The target is a lipocalin-like domain-containing protein from Marinospirillum, and the sequence used here may be just one domain of it.

Target sequence: MHPKPFLAGAALLLLGTLSSNLHADAGQITGTWQCQQRLHPDPQVIVQLDYEHQFSPNRQFNLGGSLQAEFAGNQLLYRFRGDGDWSIENGHLLIETRNSEFRPDNATAQQFHDLGILKADQFNNAQSSDRFEILQLTNRDLHLKHTRENFITRCKRG

The site combines a largely hydrophobic stretch of β-strands with neighboring loops and short helices. The starting design is a 73-residue minibinder with three helices and a C-terminal tail.

Starting binder: DEKVELLFLMAKLGFIMHVSAGNDPEELKESYTEILKKQGINDEELIEEMFEKIEEAYRRFRAKYGYFSSSRQ

The predicted pose of the binder on its target:
Amino acid sequence: MHPKPFLAGAALLLLGTLSSNLHADAGQITGTWQCQQRLHPDPQVIVQLDYEHQFSPNRQFNLGGSLQAEFAGNQLLYRFRGDGDWSIENGHLLIETRNSEFRPDNATAQQFHDLGILKADQFNNAQSSDRFEILQLTNRDLHLKHTRENFITRCKRG
Amino acid sequence: DEKVELLFLMAKLGFIMHVSAGNDPEELKESYTEILKKQGINDEELIEEMFEKIEEAYRRFRAKYGYFSSSRQ
């Protein structure tokens, strides 16, 4: 293959980047998504979130699901929910959480809540502002990357 | 032993989550120390070693993920 002029290669890269922004719109986000996120906050700890995220056409959202933490043959289970507002800006999904609930869902999680080591109720009614880069948005798939943190959530419509 | 290891791992996770949520790490260390002593861990040198490792785990977590959850505004 003969070497090509550098300008021809640069043009192809620019076209690729432009097309990624054309798929993000509110109509495609609206609906119900089943989302999953997996974290390793420590080499001995695995955290898995599984939740349903519902985006309403009136710019409101609801979500709810479970958090499972596994370490040293033990399992912690929590249930959580949240609601608030959502919007789209320049290929980013903005989530403004106004109400939240986080509670133990098994005996081990309840035990450490009662001991005061991991107090689930400190996360109740937390308000937050979160900004996600939309990595993929199709009729079936929504992949998000939190702009301040290095985690990705992967969602499928349904 | 088994109880001590479980309390250590739970304190590690709890420290990570609560400090990420905006709790003061020195106040949390004091609170956890009282809890550990009530649970039968009274060796001050062991408790200090536990918190050295917990603080190291928090630094690794911050380097990998930033914040586990957003702090309150």

Binder helix 1 lies against target F71, L76, F112, L118 and F123. Helix 2 meets target L115 to I117, while helix 3 and the start of the tail reach target L39 to D42, E149 and N150. All structures here are predictions, and every outcome is judged from the modelled interface, with nothing measured. Each variant is made from the best design so far, called the template, and is compared with it.

## Variant 1: S70K

Binder S70 sits in the tail and makes no lasting contact with the target. With lysine in its place, predicted affinity is essentially unchanged. The lysine finds no partner either, so the added charge seems to have nothing to act on. The template stays as it is.

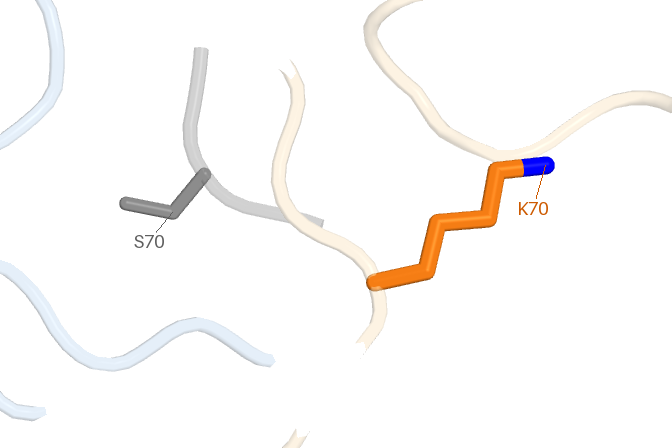
S70K, with the old binder laid onto the new pose and no target residue near enough to draw; close-ups show the old side chain in gray, the new one in orange and target residues in blue. Here and below, any dashes link polar atoms that lie close in one sampled model; the description keeps to bonds found in a majority of the models.

## Variant 2: E56K

This substitution reverses the charge of binder E56, a helix 3 residue that does not engage the target. The variant ranks level with the template and is not kept. K56 also stays clear of the target, which probably explains the tolerance. Elsewhere, a hydrogen bond from binder N23 to target Q122 disappears at no evident cost.

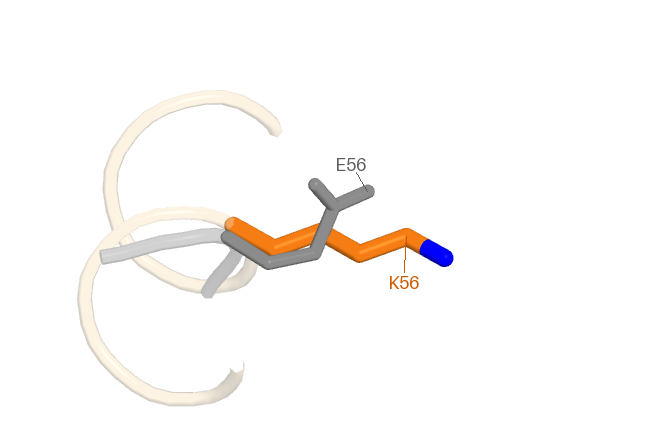
E56K, with no target residue close enough to be drawn.

## Variant 3: Y67R/S70I/S71K

Three tail residues change together. Binder Y67 rests against target E149, S70 has no regular partner, and S71 only grazes target R148. Predicted affinity rises, and this variant becomes the template.

I70 now nestles against target F80 and F102, and K71 lies along target A126 and S128. The backbone of R67 hydrogen-bonds to target E149, although both R67 and binder R72 come near the like charge of target R148. A salt bridge from binder R60 to target D42 is lost. Burying isoleucine against aromatic rings is a plausible source of the gain, especially as lysine at 70 did nothing, but no single substitution can be given the credit.

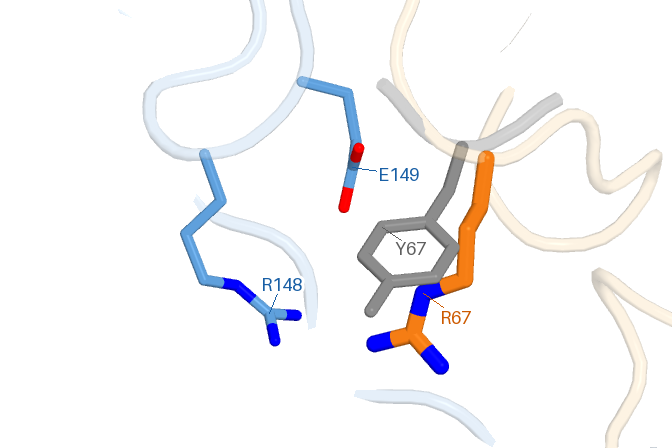
Y67R, shown with target R148 and E149.

## Variant 4: E5L/Y65F/F68M

Binder E5, in helix 1, hydrogen-bonds to target Q44. Y65, in helix 3, contacts target L39 and F151, hydrogen-bonds to the backbone of target H40, and shares a backbone-to-backbone bond with target N150. F68, in the tail, sits among target L39, L49, L67 and F151. The modelled interaction gets weaker, and the substitutions are dropped.

L5 touches target A72 instead of Q44. F65 keeps its nonpolar contacts but neither hydrogen bond, and M68 fails to settle where the phenyl ring was. Any of these losses could contribute.

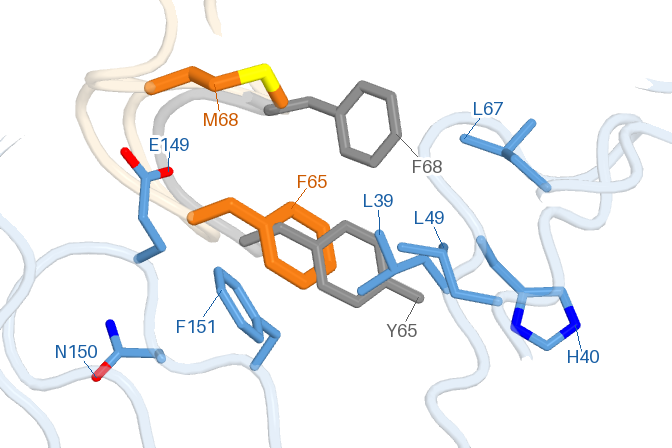
Y65F and F68M, with target residues including L39, H40, L49, L67 and F151.

## Variant 5: F61V

The ring of binder F61, in helix 3, touches target P41 and F151. Valine here makes a far poorer predicted binder. It still reaches P41 but not F151, and binder K64 and Y65 both lose their backbone bonds to target N150. A short, β-branched side chain probably cannot fill the space that the ring occupies, and it is also less suited to a helix.

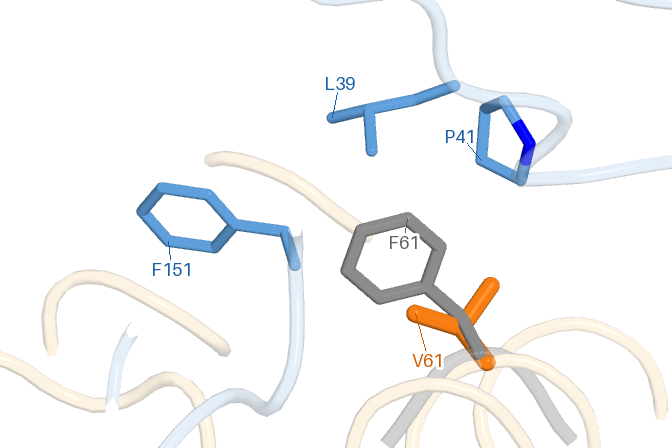
F61V beside target L39, P41 and F151.

## Variant 6: Y65F

This variant removes only the hydroxyl of binder Y65, the residue that lies against target L39 and F151 and bonds to the backbone at H40 and N150. It ranks lower than the template.

F65 retains just the L39 contact. Binder K12 gains a hydrogen bond to target Q44 as E5 loses one, and the salt bridge from binder R60 to target D42 returns, but these do not compensate. The hydroxyl likely anchors the end of helix 3 to target H40, and its loss may account for some of the decline in variant 4.

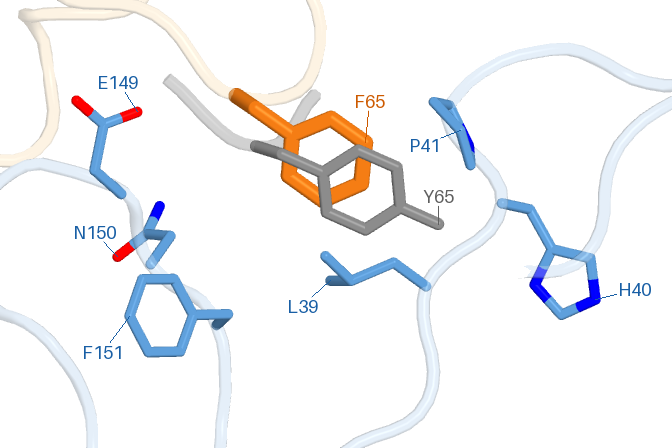
Y65F, with target L39, H40, P41, E149, N150 and F151.

## Variant 7: L7E

Binder L7, in helix 1, leans on target F112. Glutamate is predicted to destabilize the complex severely. The binder can no longer be placed reliably on the target, so there are no new contacts to interpret. A likely cause is the cost of stripping water from a carboxylate to set it against a phenyl ring.

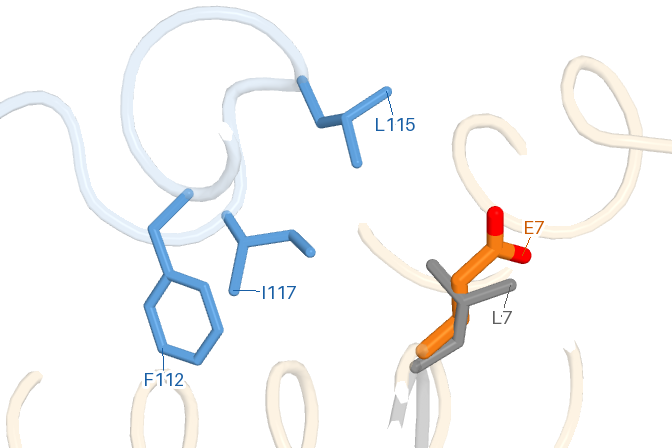
L7E near target F112, L115 and I117.

## Variant 8: L9I/K12N/Y65F

In helix 1, binder L9 touches target Q44, V45 and F71, and K12 forms a salt bridge with target D42. Y65 supplies the hydrogen bond to the backbone of target H40. Predicted affinity falls steeply when all three are replaced.

The binder sits differently on the target. I9 holds only F71, N12 just brushes D42, and F65 again lacks both hydrogen bonds. Because the decline exceeds that of Y65F alone, the helix 1 substitutions probably add to it, though their shares cannot be separated.

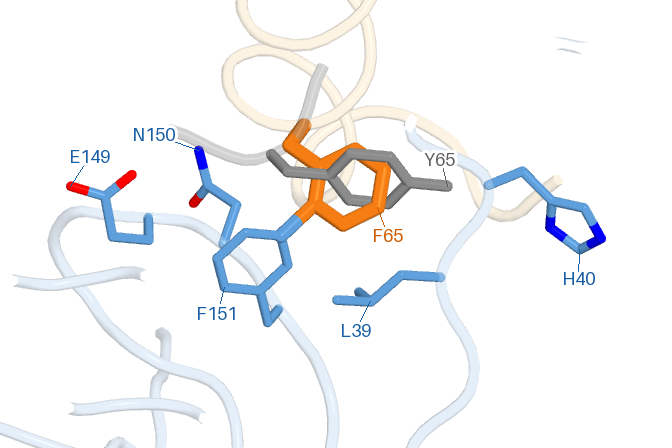
The Y65F substitution, with target L39, H40, E149, N150 and F151.

## Variant 9: F61I/R67L/Q73W

Binder F61 contacts target P41 and F151, and R67 bonds through its backbone to target E149. The terminal Q73 hydrogen-bonds to target Q37 and, through its backbone, to Y51, while resting against L49 and Y51. The result is a poorer predicted binder.

I61 reaches only P41, as valine did. L67 touches E149 without the hydrogen bond, W73 finds no stable place on the target, and the binder as a whole moves. Losing both the ring at 61 and the tail's polar anchors could explain the result.

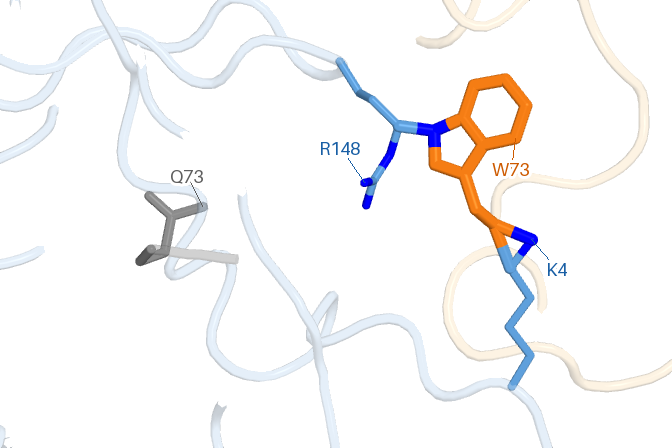
Q73W, with the old binder laid onto the new pose and target K4 and R148 drawn.

## Variant 10: L13M

Binder L13 lies in the middle of helix 1, against target L118. Methionine leaves the modelled interaction about as strong as before, so the template keeps leucine. M13 contacts target V45, A69 and L76 instead. One nonpolar fit appears to have been traded for another, and touching more residues brings no advantage in itself.

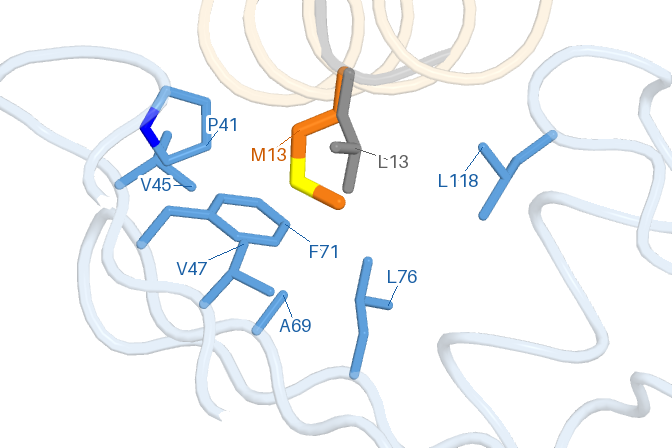
L13M among target residues including V45, A69, L76 and L118.

## Variant 11: L13K

The same leucine, next to target L118, is now exchanged for lysine. This variant ranks far below the template, and the prediction yields no dependable binding mode. Lysine is long and flexible like the tolerated methionine, so its charge is the likely problem in these hydrophobic surroundings.

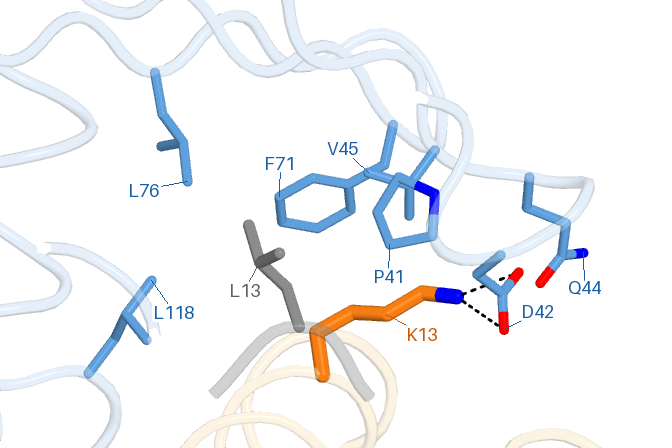
L13K, with nearby target residues including V45, F71, L76 and L118.

## Variant 12: L6K

Binder L6, near the start of helix 1, touches target F71, N74 and F112. Predicted affinity holds roughly steady with lysine, and the template is unchanged.

K6 keeps N74 and F112 but gives up F71. The binder adjusts its position, bringing I35 and Q39 of helix 2 against target L115. Position 6 probably lies at the rim of the site, where lysine can lay its hydrocarbon stem on the target and leave its charge in water.

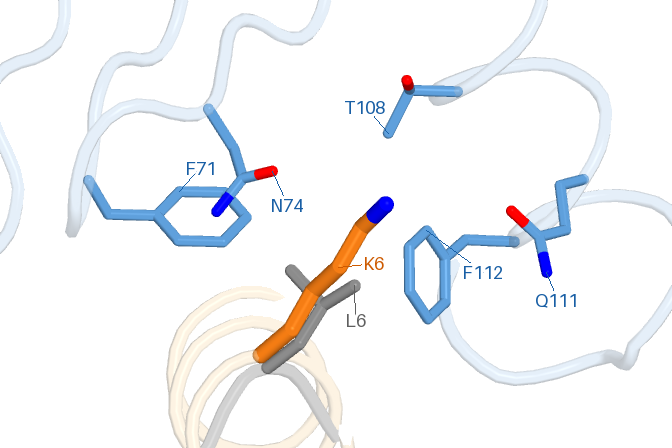
L6K with target F71, N74, T108, Q111 and F112.

## Variant 13: Y32M/R67H/Q73V

Binder Y32, in helix 2, rests on target I117 and hydrogen-bonds to its backbone. In the tail, R67 bonds to target E149, and Q73 to target Q37 and Y51. Together the substitutions are predicted to destabilize the complex.

M32 scarcely reaches I117, H67 only skims target R148, and V73 has no lasting contact. Methionine and valine cannot supply the side-chain hydrogen bonds of the residues they replace. That may explain the decline, although all three positions lose their hold at once.

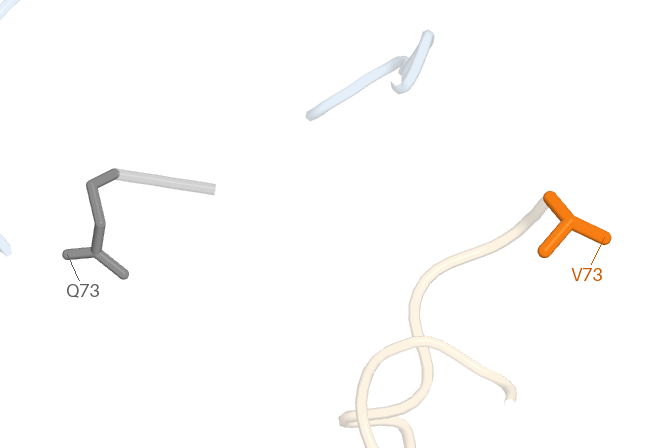
Q73V, with the old binder laid onto the new pose and no target residue within drawing range.

## Variant 14: L9Q/M17L/Q39E

In helix 1, binder L9 contacts target Q44, V45 and F71, and M17 spans target F102, L118 and F123. Binder Q39, in helix 2, lightly touches target L115. The modelled interaction weakens.

E39 lies more closely against L115, but Q9 retains only F71 and L17 only L118. Leucine may lack the reach that lets methionine meet both aromatic rings, and glutamine is a less natural partner for target V45. Neither effect is tested separately.

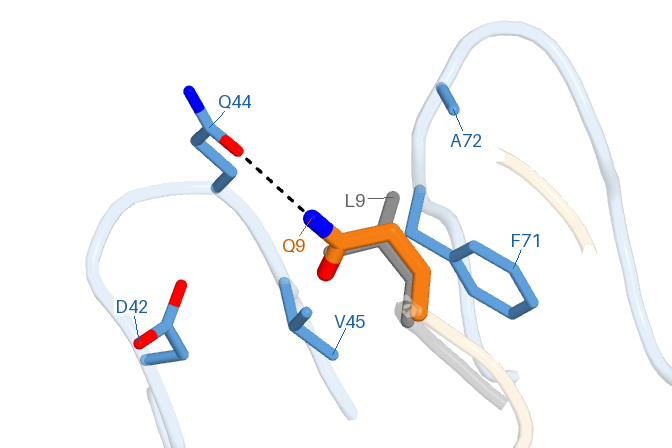
L9Q with target D42, Q44, V45, F71 and A72.

## Variant 15: I16E

Binder I16, in helix 1, makes only a glancing contact with target P41. With glutamate, predicted affinity falls. E16 does not engage the target, the binder is displaced, and binder H18 loses both its hydrogen bond to target Q122 and its contact with F123. The small local loss hardly explains this, so isoleucine may help to position helix 1 indirectly.

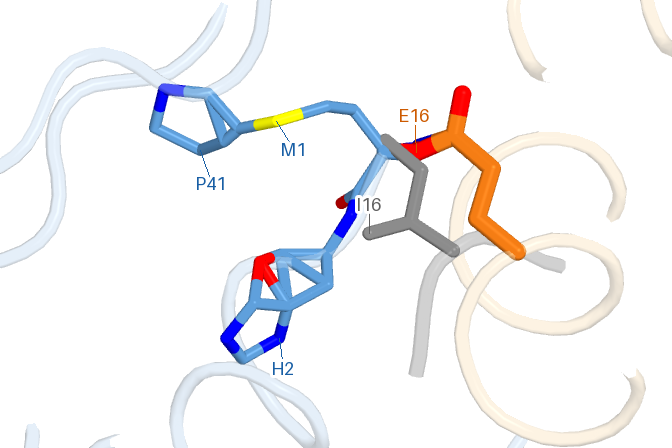
I16E with target M1, H2 and P41.

## Variant 16: A21S

Binder A21, at the end of helix 1, sits against target F123. Serine gives a better predicted binder and is carried into the template.

S21 keeps the F123 contact and shows no new hydrogen bond to the target. Elsewhere, binder M10 gains target I117, Q73 adds a hydrogen bond to target Y51, and R72 moves away from the like charge of target R148. The backbone bonds from binder K64 and Y65 to target N150 are lost, so they appear dispensable. The contacts at position 21 do not explain the gain.

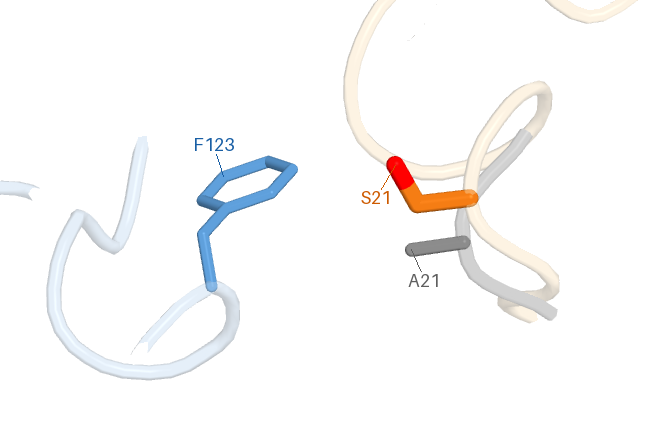
A21S next to target F123.

## Variant 17: A11E/A57V/I70E

Binder A11, in helix 1, grazes target I117, and A57, in helix 3, grazes target P41 and D42. In the tail, I70 is surrounded by target L49, F80, F102 and F123. Predicted affinity falls sharply, and no trustworthy arrangement of the complex emerges.

A carboxylate in the hydrophobic pocket around position 70 is an obvious suspect. However, replacing the alanines with larger residues could also crowd the interface or disturb the binder's fold.

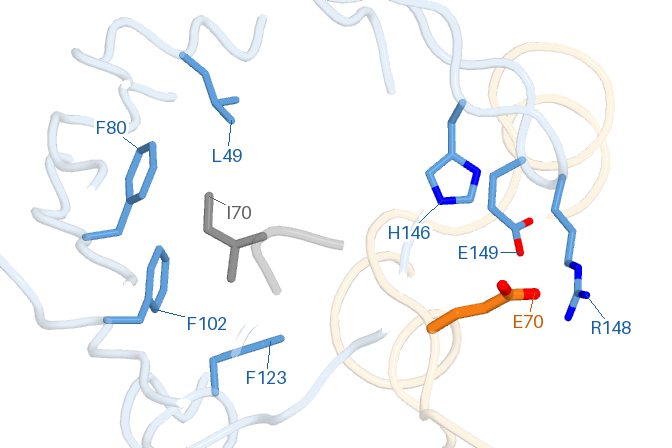
I70E, with the variant laid onto the earlier design's pose and target residues including L49, F80, F102 and F123.

## Variant 18: K71L

Binder K71, in the tail, lies against target A126. The leucine variant ranks below the template. L71 moves onto target F102 and F123, while binder R67 loses its contact and backbone bond with target E149. Leucine may be drawn toward the rings that I70 already covers, pulling the tail out of its preferred path.

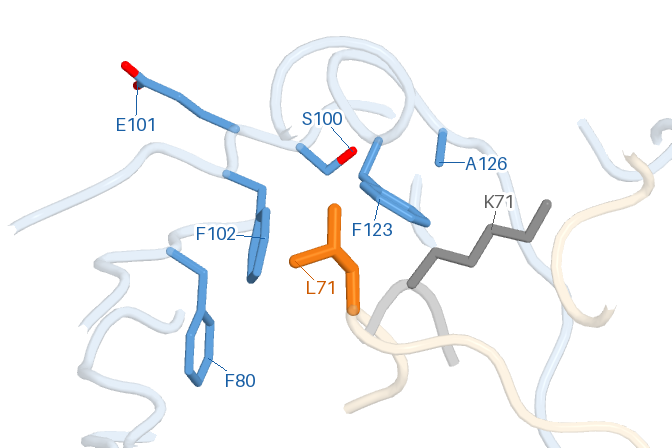
K71L with target residues including F80, F102, F123 and A126.

## Variant 19: Q73N

The binder's terminal Q73 hydrogen-bonds to target Q37 and Y51. Shortening it by one methylene makes the modelled interaction weaker. N73 loses both bonds and only brushes target A126. Binder R67 also loses a salt bridge with target E149, and F68 leaves target L49. Asparagine is probably too short to secure the tail, which fits the lost contacts of tryptophan and valine here in suggesting that both reach and an amide matter.

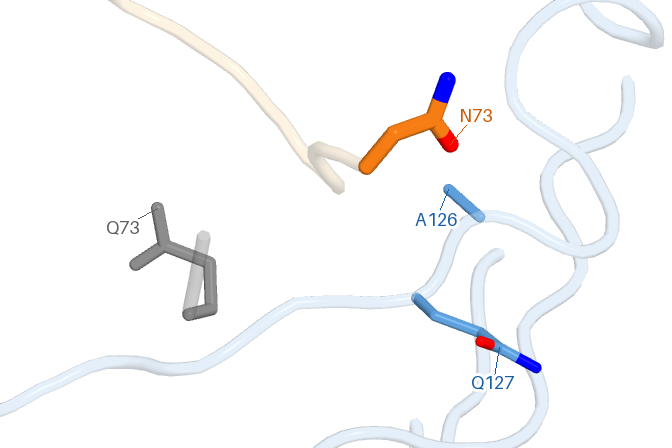
Q73N, with the old binder laid onto the new pose and target A126 and Q127 drawn.

## The resulting design

The best design is variant 16, which carries A21S/Y67R/S70I/S71K. It ranks higher than the starting binder, and its interface is predicted with confidence.

Final binder: DEKVELLFLMAKLGFIMHVSSGNDPEELKESYTEILKKQGINDEELIEEMFEKIEEAYRRFRAKYGRFSIKRQ

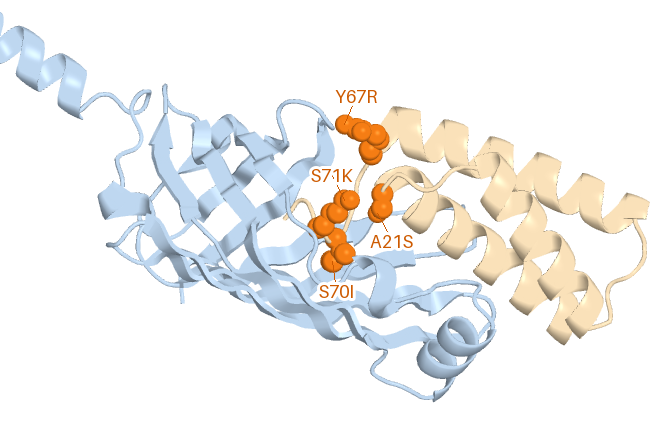
The whole final complex, with the target in pale blue, the binder in pale orange and the side chains that differ from the start as orange spheres.

## What the target wants

The predictions favor a nonpolar face on binder helix 1, with L7, L9, M10, L13 and M17 covering target F71, L76, F102, F112, L118 and F123. Position 13 accepts leucine or methionine, and lysine is tolerated at position 6. Serine is preferred to alanine at 21, for unclear reasons. Around this face, binder K12 pairs with target D42, while H18, N23 and Y32 hydrogen-bond to target K119, Q122 and I117, though none of these four was changed alone.

In helix 3, the models favor phenylalanine at 61 beside target P41, and tyrosine at 65 for its bond to the backbone of target H40. The favored tail sets F68 and I70 into the hydrophobic surface of target L39, L49, F80, F102 and F151. Binder R67 holds target E149, K71 lies by target A126, and Q73 reaches target Q37 and Y51.

The predictions argue against glutamate at binder positions 7 and 16, lysine at 13, and probably glutamate at 70. They also disfavor smaller branched residues at 61, removing the hydroxyl at 65, leucine at 71 and a shorter amide at 73. Extra hydrophobic contact is not expected to help when it costs the tail its polar anchors.